Editing a minibinder against an SRPBCC family protein

The target was an SRPBCC family protein from the Terrabacteria group, with this sequence: MVDFSYSTETDINASPQAIFDIVSDLTRHPELAGSDEIKSVTQAPAGAVKAGTQIHADETVVMGDGSTMDLTADSIVVTYDPPKSFSWIVNPALPEQVRRMQWWFNLSSQDGGTKVVHEVEIDWGDIQHEMLIGLRDNYEQIRAGVVRSGMDKTLENLQRIAGA

The starting design was a minibinder of 68 residues: SLEEIKKKLKKAAKSLSGAIFAYSKIEMKAEKAGDEEIAKEAEEILEALKEAYRKTKKILKKVEEKLQ

Every structure here was predicted by computer, and every outcome was calculated from the modelled interface rather than measured.

The first mutant carried S17G, in the binder's first helix, and the calculation favored it. S17 had made a hydrogen bond to the target's N138, whereas the glycine only grazed N138 and its neighbour G134. The binder's F21 also lost its contact with the target's G134. Lost contacts do not explain a gain, although one possibility is that having no side chain here let the binder's helix sit more comfortably against the target's. S17G was carried forward.

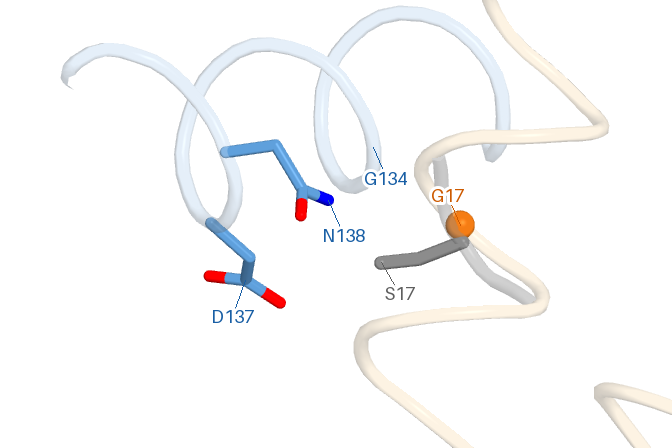
S17G is shown with the old side chain in gray, the new residue in orange and the target's G134, D137 and N138 in blue. Throughout, dashed lines are the polar contacts of just the one model drawn; only those that persist from model to model count as bonds in the text.

The next edit, K14D, was strongly disfavored compared with the best design so far. K14, about a turn before position 17, had rested against the target's N138 and hydrogen-bonded to it through its own backbone. With aspartate there, the binder could not be placed on the target with confidence. A short, negative side chain may be a poor substitute for a long, positive one, particularly near the target's acidic D137.

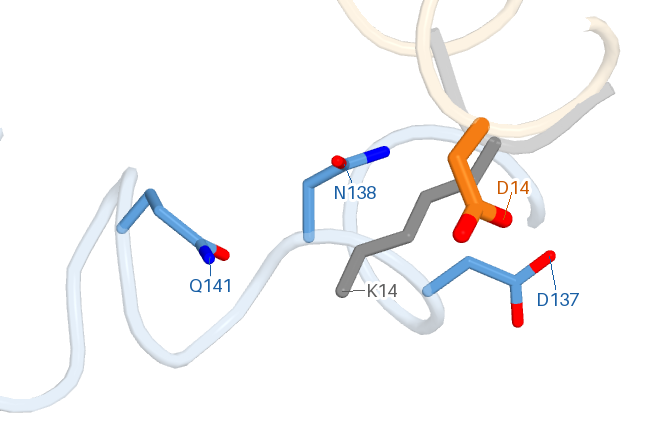
K14D is laid onto the earlier design's pose, beside the target's D137, N138 and Q141.

K7E, earlier in the same helix, was also heavily disfavored. Neither the lysine nor the glutamate kept up any contact with the target, so the contacts offer no explanation. The edit reversed a charge, which might have affected the binder's own fold or its longer-range attraction to the target.

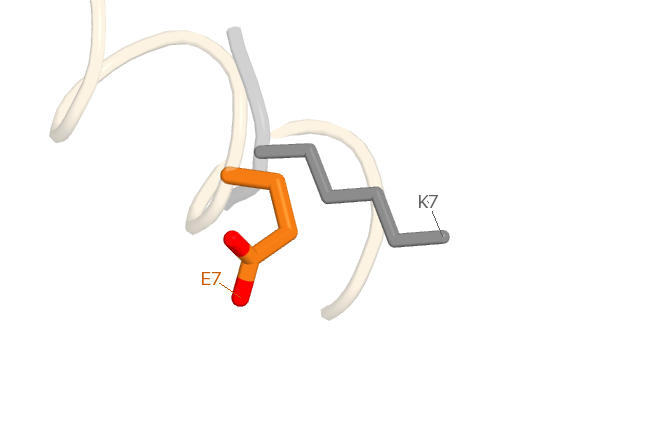
K7E is shown with no target residue near enough to draw.

Back at position 14, the calculation strongly disfavored K14L. Where the lysine had lain against the target's N138, the leucine mutant had no reliable binding arrangement. Leucine is uncharged and sits well in helices, so the acidity of aspartate could not be the whole story at this position. What the two edits shared was the loss of lysine's reach and positive charge.

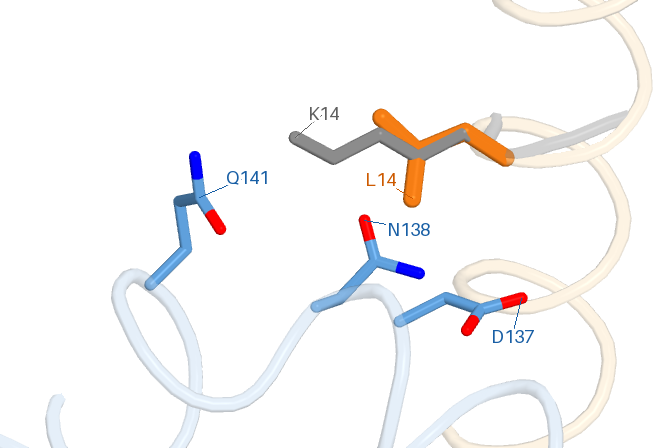
K14L is overlaid on the earlier design's pose, with the target's D137, N138 and Q141.

In the second helix, E43K was disfavored by a wide margin. E43 had no lasting contact with the target, yet replacing it left the binder's placement uncertain. No lost contact accounts for that. This charge reversal ran opposite to K7E, which suggests that simply making the binder more positive was not enough.

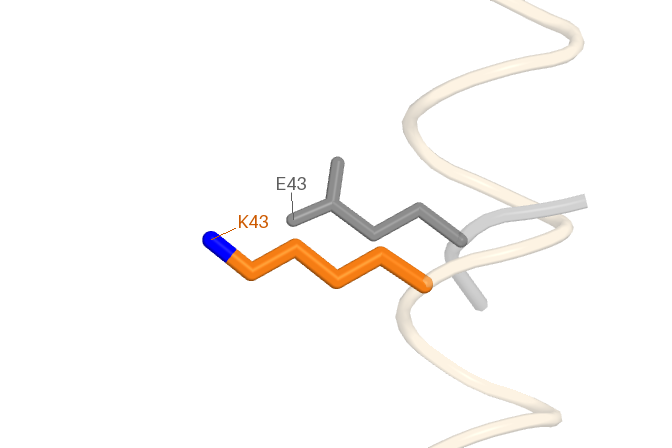
E43K appears alone, with no target residue close by.

The K14S mutant came out strongly disfavored. Serine can form hydrogen bonds, but it offers little surface to replace the lysine's contact with the target's N138, and no dependable model of the complex emerged. Polarity alone apparently did not meet the needs of this position.

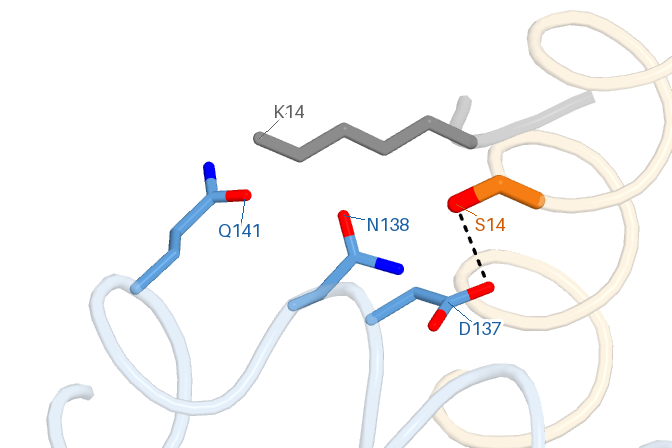
K14S is shown near the target's D137, N138 and Q141.

Then came I20Q, in the first helix, which the calculation sharply disfavored. I20 had leaned against the target's E130, while the glutamine mutant could not be confidently positioned. Although glutamate ends in a charge, its stem is hydrocarbon, and a nonpolar isoleucine may cover such a surface better than a flexible, polar glutamine.

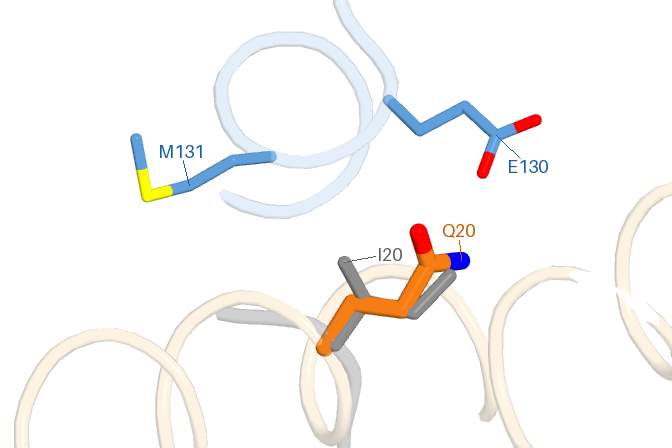
I20Q is shown beside the target's E130 and M131.

G18H, also in the first helix, was heavily disfavored. The glycine had only brushed the target's G134 and N138, and with histidine the prediction settled on no clear arrangement. A light contact need not mean there is space to fill. The target's helix probably passed too close here to admit a ring.

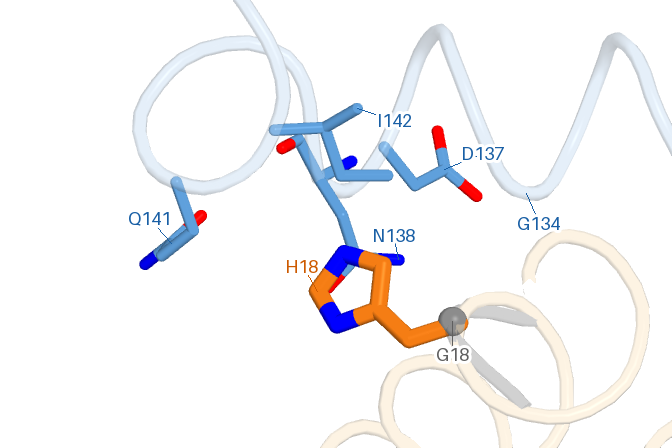
G18H is laid onto the earlier design's pose, among the target's G134, D137, N138, Q141 and I142.

The calculation strongly disfavored K57Q, an edit in the second helix. Position 57 had no consistent contact with the target before or after, so the interface does not explain the result. As at positions 7 and 43, a charged residue outside the contact surface proved costly to change.

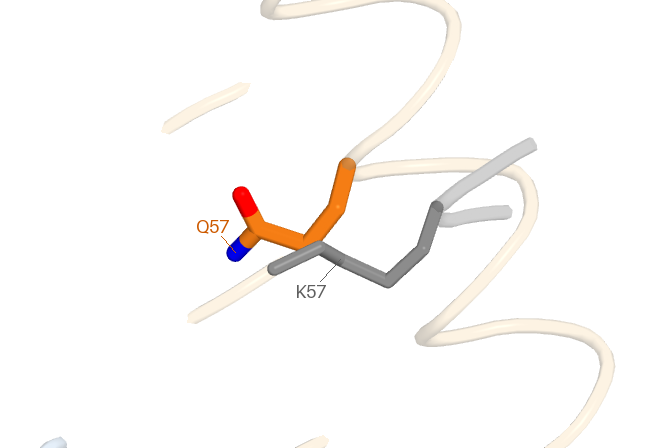
K57Q is shown without target residues, none being close enough.

With K32R, further along the first helix, the design was greatly disfavored. K32 had formed a salt bridge with D70, on a strand of the target, and the arginine mutant gave no trustworthy placement. Arginine keeps the positive charge but spreads it over a larger, flat group, so the size and shape of lysine may have mattered as well. The best design so far still carried S17G alone.

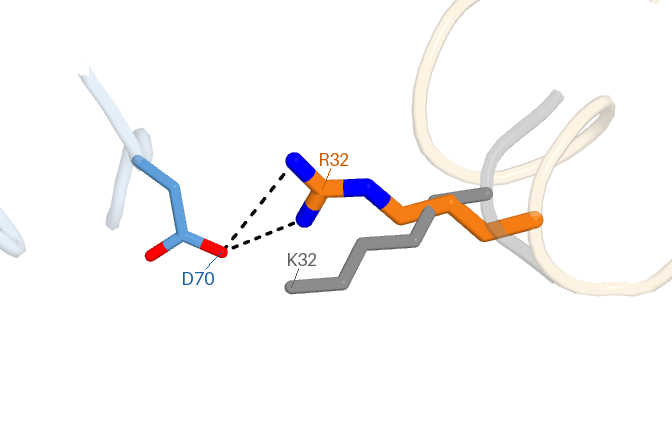
K32R is shown with the target's D70.

K25L, in the first helix, was strongly favored by the calculation. K25 had hydrogen-bonded to the target's S67 and lain against M69, both in the target's strand region. Leucine gave up the hydrogen bond and kept the contact with M69. A likely reading is that methionine's greasy side chain was better matched by a nonpolar partner, which also avoided the cost of drawing a charge partly out of water. The best design so far now carried both S17G and K25L.

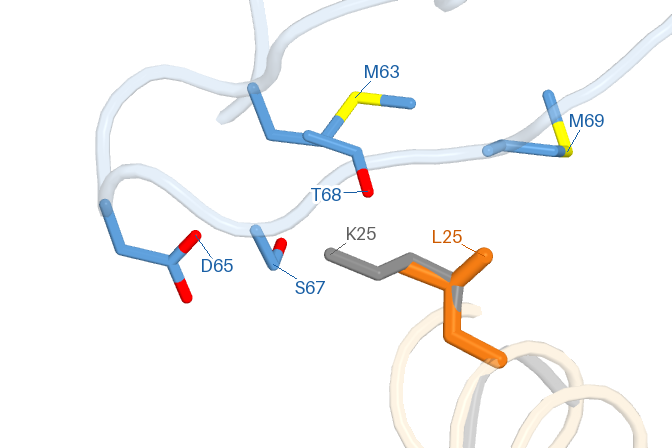
K25L is shown with the target's M63, D65, S67, T68 and M69.

On that background, Y53R in the second helix was neither favored nor disfavored to any clear degree. The tyrosine, which had touched the target's I133 in the starting design, by now rested against E130. Arginine made only glancing contact with the target's E130, I133 and D137. A positive charge near those acidic residues may have made up for the lost ring. The edit was not kept.

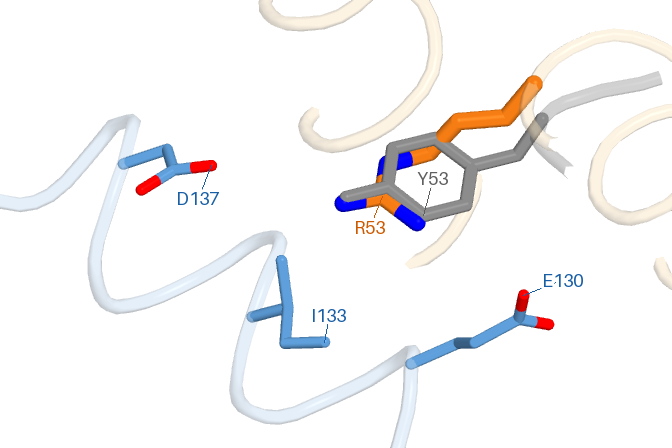
Y53R is shown near the target's E130, I133 and D137.

K50A, about a turn earlier in that helix, was disfavored. The lysine had lain alongside the target's E130, which alanine could scarcely reach. The edit removed both contact surface and a positive charge beside an acidic residue, and either loss could have contributed.

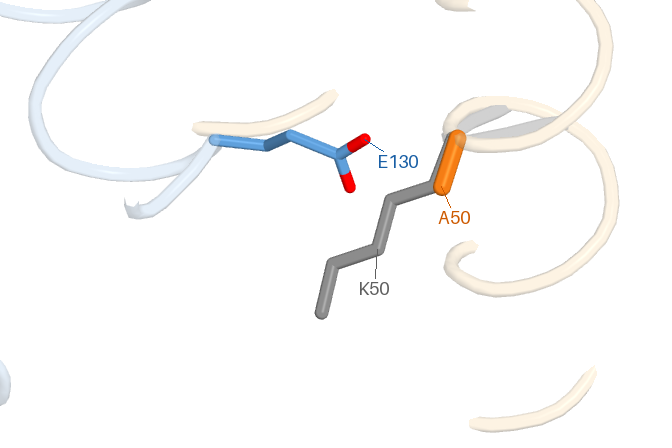
K50A is shown beside the target's E130.

The next mutant carried K14Y, and the calculation disfavored it heavily. In the best design so far, K14 still had its contact and backbone hydrogen bond with the target's N138. With tyrosine, the binder's position became uncertain, so a large ring with a polar tip did not seem to stand in for lysine.

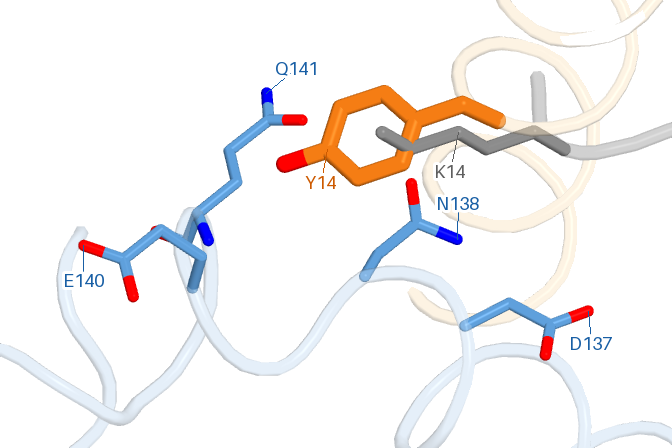
K14Y is shown with the target's D137, N138, E140 and Q141.

K14M was strongly disfavored as well. Methionine is long, unbranched and flexible like lysine, yet it yielded no reliable complex in which to look for the contact with the target's N138. Any of the replacements tried here could in principle have made the backbone hydrogen bond, but all lacked the positive charge. That charge may therefore have mattered, perhaps because the target's D137 and E140 were nearby, although no salt bridge was seen.

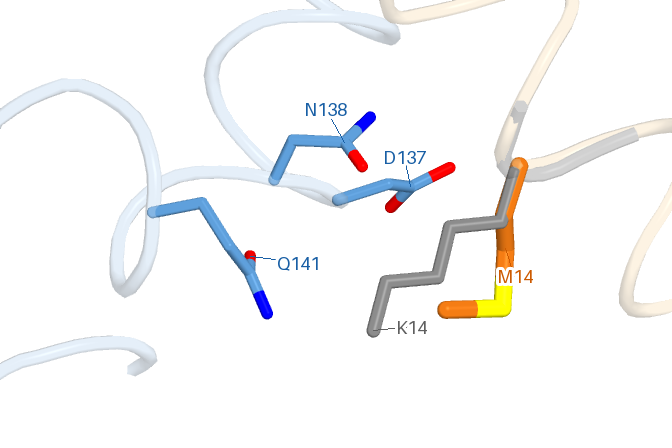
K14M is overlaid on the earlier design's pose, next to the target's D137, N138 and Q141.

F21E, in the first helix, was disfavored by a large margin. The phenylalanine had nestled among the target's M63, M131, L135 and I142, a hydrophobic patch where strand and helix residues meet. The glutamate mutant could not be placed with any confidence, plausibly because it removed the ring and offered a charge to a surface with nothing to balance it.

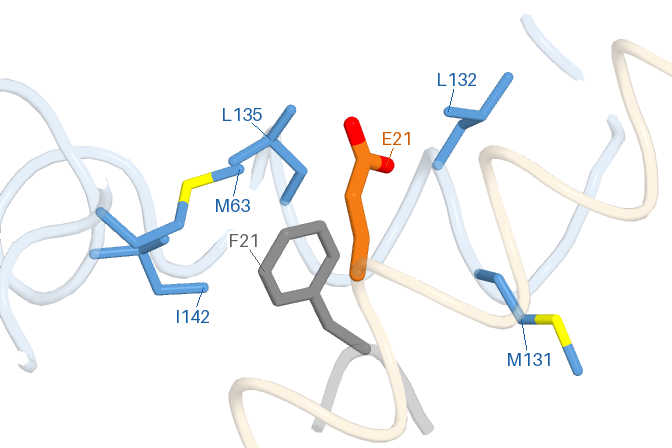
F21E is shown among the target's M63, M131, L132, L135 and I142.

The best design overall combined S17G and K25L. The calculation strongly favored it over the starting design, and its interface was predicted with confidence.

Its sequence was: SLEEIKKKLKKAAKSLGGAIFAYSLIEMKAEKAGDEEIAKEAEEILEALKEAYRKTKKILKKVEEKLQ

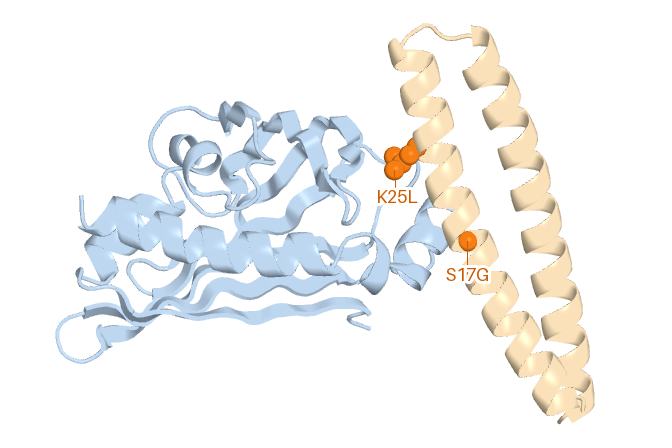
The whole final complex is shown with the target in pale blue, the binder in pale orange and the side chains that differ from the start as orange spheres.

So what did this target want from a binder? The predictions favored a first helix with a nonpolar centre: an aromatic F21 in the patch formed by the target's M63, M131, L135 and I142, a leucine at 25 against the target's M69, and I20 against its E130. They favored small residues facing the target's helix, with glycine at binder positions 17 and 18. The binder's S24 also touched the target's M131, but was never varied.

Around that centre, the predictions favored long, positive side chains, namely the binder's K14 at the target's N138, K32 at its D70 and K50 at its E130. The binder's K29 hydrogen-bonded to the target's T68, and its R54 formed a salt bridge with the target's E130, though neither was edited. Binder position 53 accepted tyrosine or arginine about equally. The predictions argued against a negative charge at 21, a polar residue at 20, bulk at 18, arginine at 32 and every replacement tried for K14. They also favored leaving the binder's K7, E43 and K57 alone, even though none was in steady contact with the target.